The target is an S1 motif domain-containing protein from Methanococcus maripaludis.

Target sequence: MNNAKFPAKLIEIESFRDDRGHLFEQFIIVEAETGEQFWIQDLLLYCDNEMKGKIIEIDFSVSQSFSGDNLVKQDNKEKKIVVKKMYSGNKYSLDYPTFYGEIVGRMDDPSELIVDVGSGTISVSINKKEVDNFLIGDYIKIRSSLVQF

Starting minibinder sequence: MSEKDRILLNILFEVIRQIAREAFAVLRGRDPVVTIRVRVDPDVVSGFSDDDKEELEDHIRRQAKRFFRKFLERYGVDPSPAVLRIIFEYRRQ

Backbone model:
């Protein structure tokens, strides 16, 4: 099974350290080929300043909520990313992206979909009870609340 | 984000931190099996049905396995023989 492959430019890194100075959390801003910018949590603490400005290939996942209401099938058959900036008075405040795309595969775990969003592929993790409801070839829309690396 | 989703993410991030600490035994070549014991306070998940708990555990296992594989790969270790086991224990304190 192929992993998701999402090429994006690394724009910014936000690192968080504990009281002793140890790095424990990191978020990155990436830019899709089509120009959308959004946050990704860098769980592996993989990115560093030497990578800024370069194209990286990301294998990240977006999850269906418990209610499932953030993931729907779409009639319009679109592949795109939609990001609305949150108003905060801070120019670095960005919205969580909504991904529109086509299910093109599954990973070994059938709850992990591979979705083509036009500028790349992402993993979409669905609830186990939903496995039979989402088929290869379906077009979906998923509103993320936190994008994981 | 719902309360259940927030609870899931909190537990998941603790599991991920535990994996990062425990996976070094695999990196040192001592033991290909990493076991993570996840203590879940029953009061925290009191609003979860049995189906909800199954979904929570399935989700955590999927994301934890994904992280474990990538962690080993990052440090140049073949993840194929390595095994991640997660044991959920619903108990206080």
């Amino acid at each position: 099974m192929n992993n998701a492959k999402f090429p994006a430019k690394l724009i910014e890194i936000e690192s968080f350290r504990d009281d002793r100075g140890h790095l424990f959390e990191q978020f990155i801003i990436v830019e899709a080929e089509t120009g959308e910018q959004f946050w990704i949590q860098d769980l592996l603490l993989y990115c560093d300043n030497e990578m800024k400005g370069k194209i990286i290939e990301i294998d990240f996942s977006v999850s269906q909520s418990f209610s499932g209401d953030n993931l729907v099938k779409q009639d319009n058959k679109e592949k795109k990313i939609v990001v609305k900036k949150m108003y905060s008075g801070n120019k670095y405040s960005l919205d969580y992206p909504t991904f529109y795309g086509e299910i093109v595969g599954r990973m070994d775990d059938p709850s992990e979909l591979i979705v083509d969003v036009g500028s790349g592929t992402i993993s979409v993790s669905i609830n186990k009870k939903e496995v039979d409801n989402f088929l290869i070839g379906d077009y979906i829309k998923i509103r993320s609340s936190l994008v994981q690396f | 984000m719902s309360e259940k989703d927030r609870i899931l993410l909190n537990i998941l991030f603790e599991v991920i931190r535990q994996i990062a600490r425990e996976a070094f035994a695999v990196l040192r070549g001592r033991d290909p099996v990493v076991t993570i014991r996840v203590r879940v306070d029953p009061d925290v998940v009191s609003g979860f049905s049995d189906d909800d708990k199954e979904e929570l555990e399935d989700h955590i296992r999927r994301q934890a396995k994904r992280f474990f594989r990538k962690f080993l790969e990052r440090y140049g270790v073949d993840p194929s023989p390595a095994v991640l086991r997660i044991i959920f224990e619903y108990r206080r304190q």

All structures and binding outcomes here are computed predictions, not laboratory measurements.

## Mutant 1: His59→Lys

His59→Lys in the binder's second helix is expected to raise affinity. Histidine only grazes the target's Ser63 and Ser125. Lysine hydrogen-bonds to the target's Asn127 and Gln64 backbone and packs against its Phe66. Binder Glu55 and Leu56 also settle against Phe66, although Asp52 leaves it and binder Arg62 loses its salt bridge to target Glu112. Lysine's reach and flexibility probably help, and this becomes the best design so far.

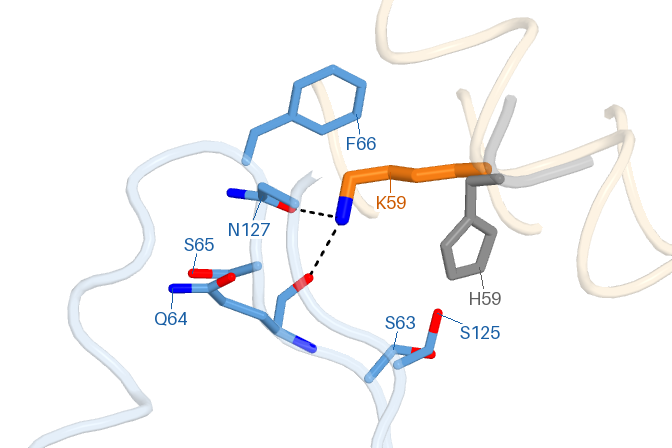
His59→Lys near target Gln64, Phe66 and Asn127, with the old side chain gray, the new one orange and target residues blue. The close-ups each come from a single predicted structure, whose polar contacts are dashed; the text follows the consensus of the predictions, so the two can differ.

## Mutant 2: Phe67→Asp

Phe67→Asp, also in the second helix, is predicted to destabilize binding. Phenylalanine rests on the target's Leu43 and Leu44, whereas aspartate only brushes Leu44 and Phe149. Binder Lys70 also loses its salt bridge to target Asp59. A short, charged side chain seems a poor partner for the leucines, so Phe67 stays.

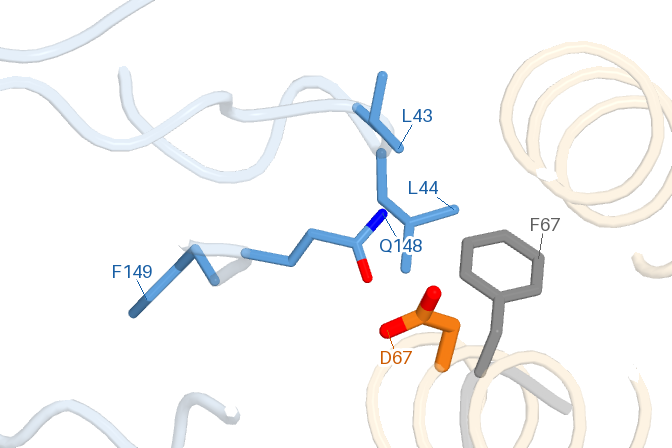
Phe67→Asp with target Leu43, Leu44 and Phe149.

## Mutant 3: Ile16→Asn

The Ile16→Asn mutant is predicted to bind about as well as the best design so far. In the binder's first helix, either side chain just skims target Leu43, so a polar replacement probably has little packing to disrupt. Ile16 is kept.

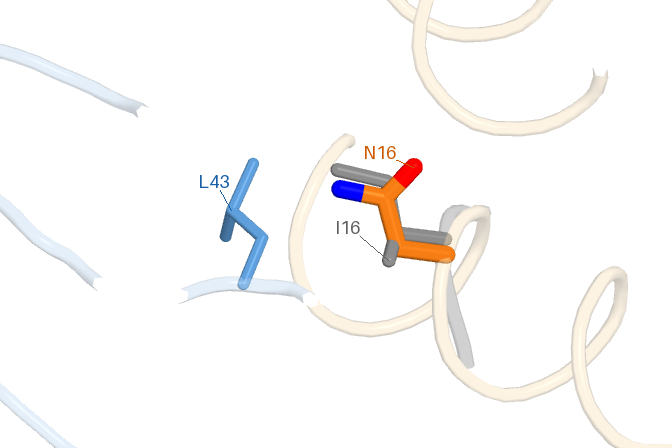
Ile16→Asn beside target Leu43.

## Mutant 4: Leu12→Asp

Think of Leu12→Asp as neutral for predicted binding. Neither residue at this first-helix position makes lasting contact with the target. Binder Gln63 gains a hydrogen bond to target Gln148 without evident benefit, and Leu12 remains.

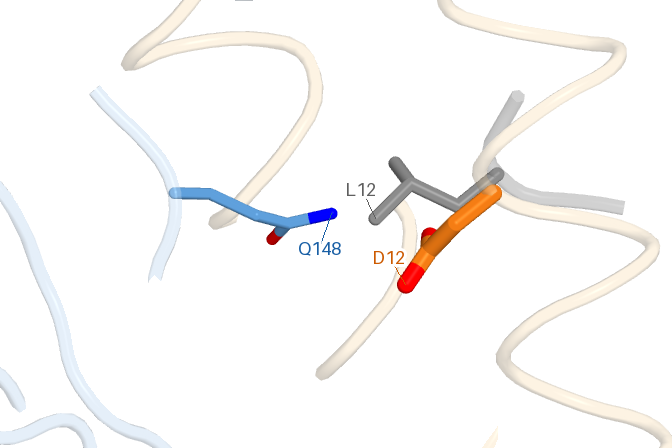
Leu12→Asp with target Gln148.

## Mutant 5: Ile16→Trp

When Ile16→Trp is modelled, the complex is about as stable as before. The large ring packs against the target's Leu43 and Gln148, where isoleucine hardly makes contact. Extra contact does not always bring a gain, and Ile16 stays.

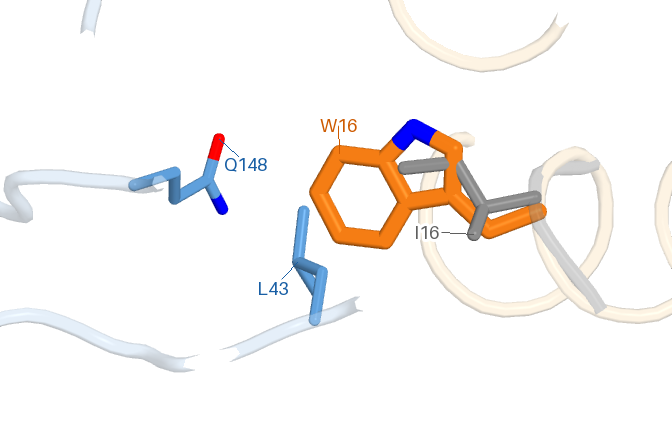
Ile16→Trp with target Leu43 and Gln148.

## Mutant 6: Glu89→Ile

With Glu89→Ile, predicted affinity stays about where it was. Neither side chain engages the target from the binder's second strand, which likely explains why removing the charge matters so little. The change is not adopted.

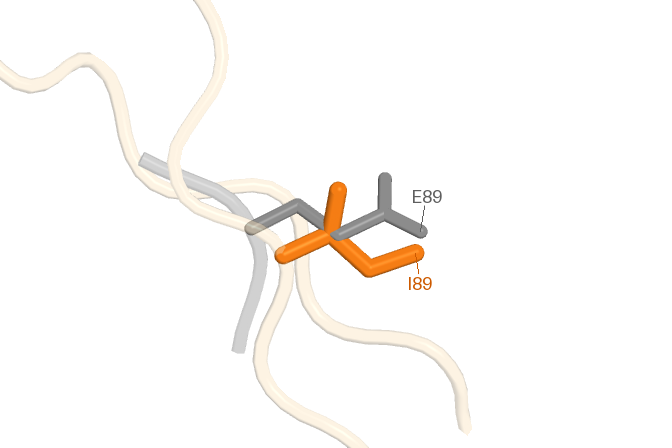
Glu89→Ile, with no target residue close enough to draw.

## Mutant 7: Phe13→Met

Phe13→Met in the binder's first helix is expected to strengthen binding. In the best design so far, phenylalanine packs against target Gln41, while methionine reaches both Gln41 and Leu43. Binder Leu9 also gains packing on target Leu146, though binder Phe71 slips off target Leu44. A flexible nonpolar chain may fit here better than a rigid ring. Met13 joins Lys59 in the best design so far.

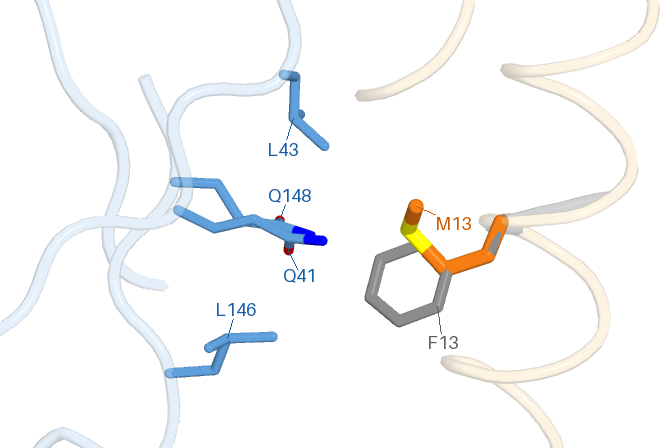
Phe13→Met with target Gln41, Leu43 and Leu146.

## Mutant 8: Phe67→Tyr

For Phe67→Tyr, the predicted verdict is neutral. Tyrosine keeps the packing against target Leu43 and Leu44 that aspartate gives up. This suggests that the ring's nonpolar surface is what counts and that an added hydroxyl is tolerated. Phe67 is retained.

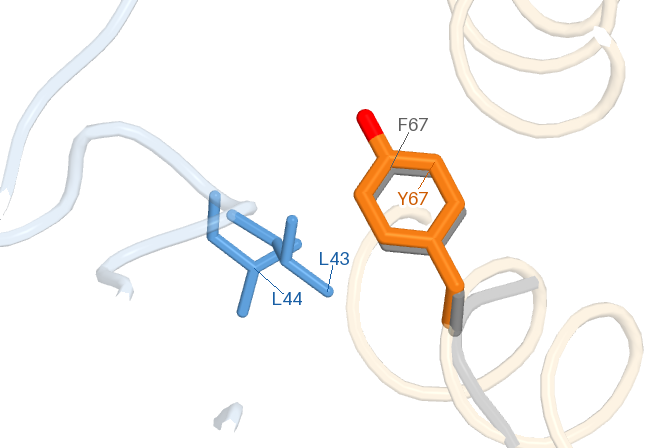
Phe67→Tyr against target Leu43 and Leu44.

## Mutant 9: Arg66→Ala

The Arg66→Ala mutant is a worse predicted binder than the best design so far. From the second helix, arginine forms a salt bridge with target Asp59, hydrogen-bonds to the backbone of Asp59 and Phe60, and packs against Ser61. Alanine keeps none of this. Binder Arg62 regains its salt bridge to target Glu112, apparently without making up the loss, so Arg66 stays.

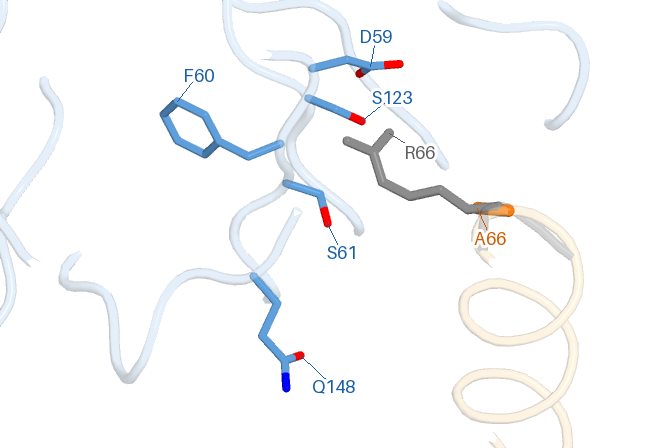
Arg66→Ala with target Asp59, Phe60 and Ser61.

## Mutant 10: Lys59→Tyr

Think of Lys59→Tyr as a downgrade to predicted binding. Tyrosine packs against and hydrogen-bonds to target Ser63, but gives up lysine's contacts with target Gln64, Phe66 and Asn127. Like the original histidine, it seems unable to place a donor where lysine's flexible chain can. Lys59 is kept.

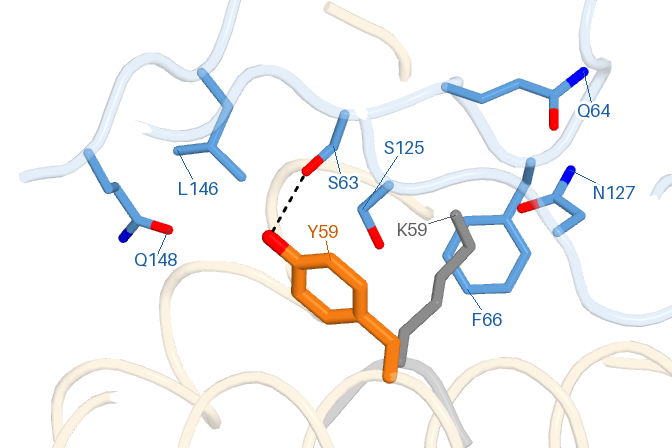
Lys59→Tyr with target Ser63, Gln64, Phe66 and Asn127.

## Mutant 11: Arg74→Lys

Modelling Arg74→Lys leaves the stability of the complex essentially unaffected. In the binder's second helix, arginine lies against target Tyr46, while lysine instead hydrogen-bonds to the target's Leu44 backbone. The positive charge is preserved, and the exchange of contacts appears even. Arg74 remains.

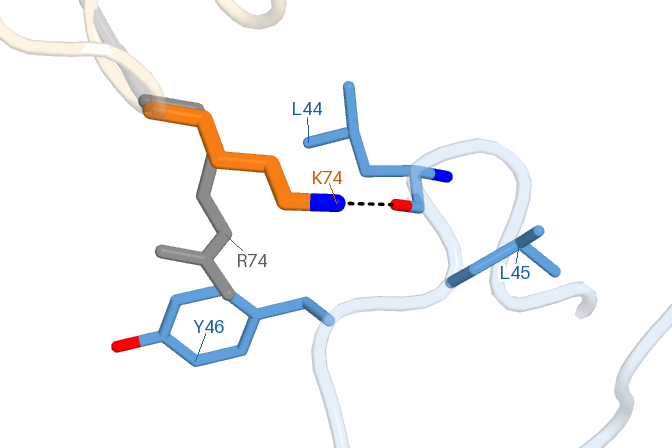
Arg74→Lys with target Leu44 and Tyr46.

## Mutant 12: Phe71→Met

With Phe71→Met, computed affinity holds roughly steady. This second-helix phenylalanine now only grazes target Leu44, and methionine does the same. There is probably little at stake in so light a contact, and Phe71 stays.

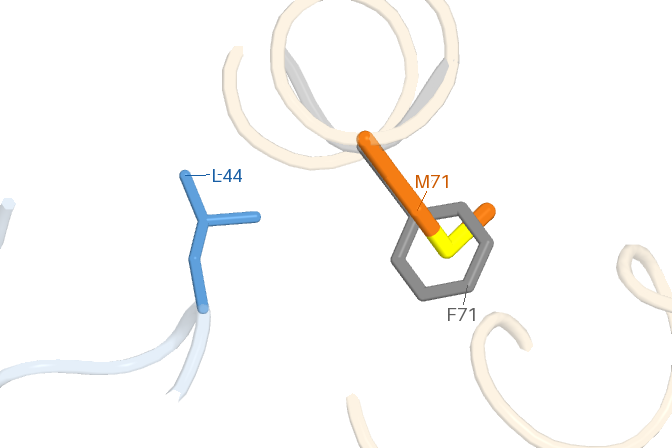
Phe71→Met beside target Leu44.

## Mutant 13: Arg66→Tyr

Arg66→Tyr is expected to lower affinity sharply. Tyrosine still hydrogen-bonds to target Asp59, but loses the salt bridge and the hydrogen bond to the target's Phe60 backbone. Binder Arg62 also trades its packing on target Asp109, Ser111 and Glu112 for polar contacts with the latter two. Alanine and tyrosine both lack arginine's charge, and the ring may also disturb its neighbours, which could explain the larger drop. Arg66 is retained.

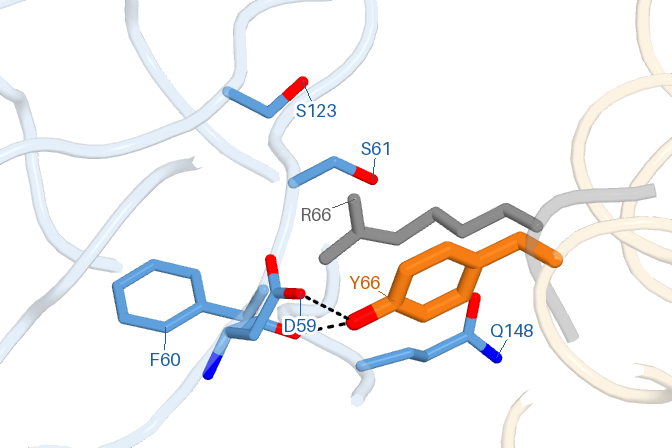
Arg66→Tyr with target Asp59, Phe60 and Ser61.

## Mutant 14: Phe71→Leu

Phe71→Leu comes out neutral for predicted binding. Leucine packs against target Leu44 more fully than phenylalanine or methionine does, yet all three fare alike. The position seems indifferent among these nonpolar side chains, and Phe71 is kept.

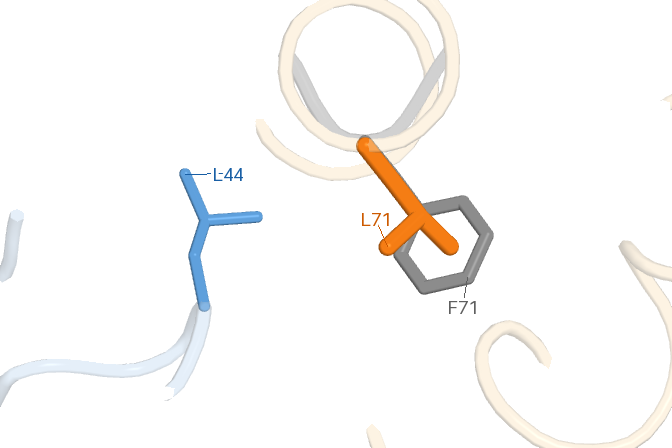
Phe71→Leu beside target Leu44.

## Mutant 15: Arg74→Glu

The Arg74→Glu mutant is predicted to bind less well than the best design so far. Glutamate packs against target Tyr46 as arginine does, so the contacts do not explain the decline. One possibility is that a negative charge is unwelcome near this generally acidic target. Arg74 stays.

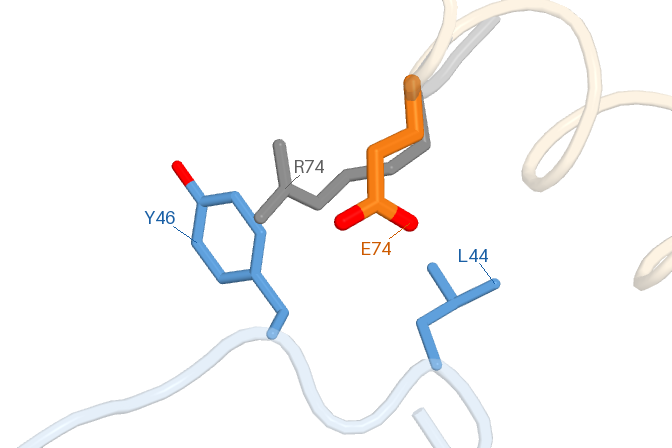
Arg74→Glu with target Leu44 and Tyr46.

## Mutant 16: Phe48→Leu

Think of Phe48→Leu as a step down in predicted affinity. From a binder loop, phenylalanine packs against target Phe66, while leucine makes no lasting contact with the target. Being nonpolar is apparently not enough, and the ring's reach or flat face may be needed. Phe48 remains.

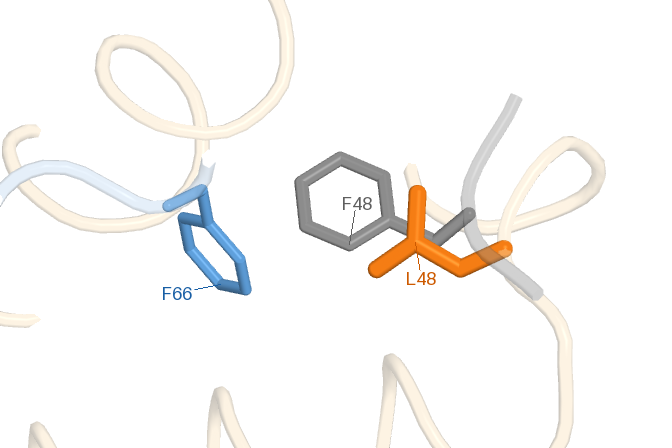
Phe48→Leu near target Phe66.

## Mutant 17: Arg74→Ile

When Arg74→Ile is modelled, the complex is about equally stable. Isoleucine keeps the contact with target Tyr46 and adds packing on Leu44, while binder Asp51 gains a salt bridge to target Lys129. Taken with lysine and glutamate, this suggests that position 74 can do without a positive charge but is hurt by a negative one. The change is not carried forward.

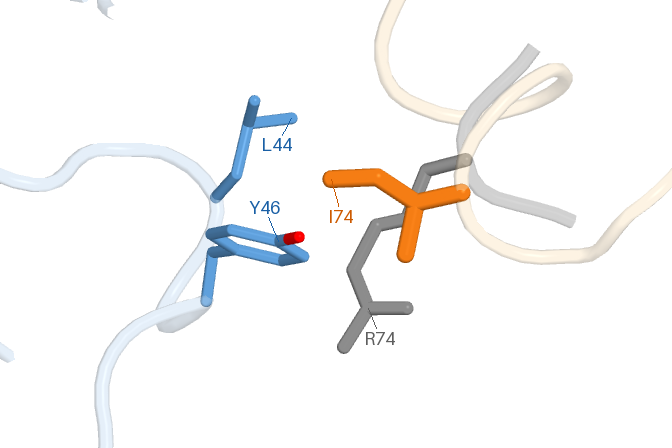
Arg74→Ile with target Leu44 and Tyr46.

## Mutant 18: Lys70→Glu

With Lys70→Glu, predicted affinity falls steeply. From the second helix, lysine packs against target Leu44 and holds target Asp59 through a salt bridge and a hydrogen bond to its backbone. Glutamate loses these contacts and puts a like charge beside Asp59, and binder Arg66 loses its own bond to the Asp59 backbone. Repulsion probably compounds the lost attraction, so Lys70 stays.

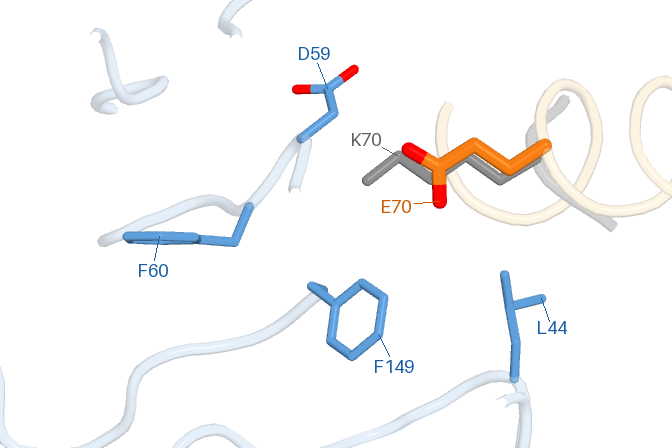
Lys70→Glu with target Leu44, Asp59 and Phe60.

## What the predictions favor

The best design overall is Phe13→Met/His59→Lys, which has a confidently modelled interface and is predicted to bind better than the starting design.

Final sequence: MSEKDRILLNILMEVIRQIAREAFAVLRGRDPVVTIRVRVDPDVVSGFSDDDKEELEDKIRRQAKRFFRKFLERYGVDPSPAVLRIIFEYRRQ

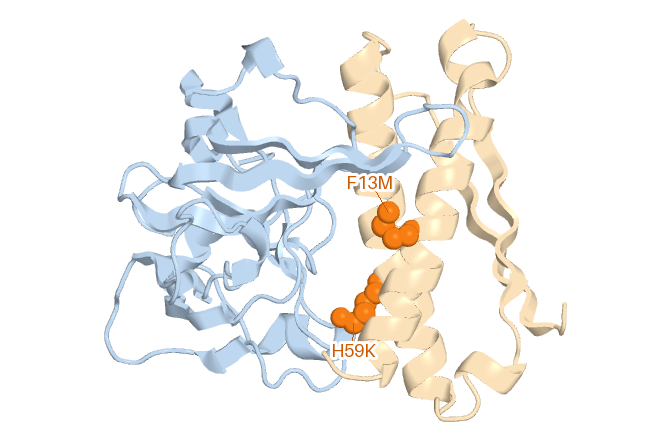
The final complex, with the target pale blue, the binder pale orange and the changed side chains, Met13 and Lys59, as orange spheres.

The predictions most strongly favor long, positive side chains around target Asp59, supplied by binder Arg66 and Lys70. They also favor lysine over a ring at binder position 59, where it reaches the target's Asn127 and Gln64 backbone. Binder Arg62, near target Glu112 and Ser125, and binder Asp58, paired with target Lys128, extend this polar surface, though neither is tested by a change.

Nonpolar packing supplies much of the rest. Target Phe66, surrounded by binder Lys4, Asp5, Leu8, Glu55, Leu56 and Lys59, prefers phenylalanine to leucine at binder position 48. Target Leu43 and Leu44 suit an aromatic ring at binder position 67, and Gln41 and Leu43 suit methionine at position 13.

Binder positions 12, 16, 71 and 89 tolerate the changes tried without a predicted gain, and position 74 accepts arginine, lysine or isoleucine. The predictions argue against acidic residues at 67, 74 and especially 70, against tyrosine at 59, and against replacing Arg66 with alanine or, still more, tyrosine.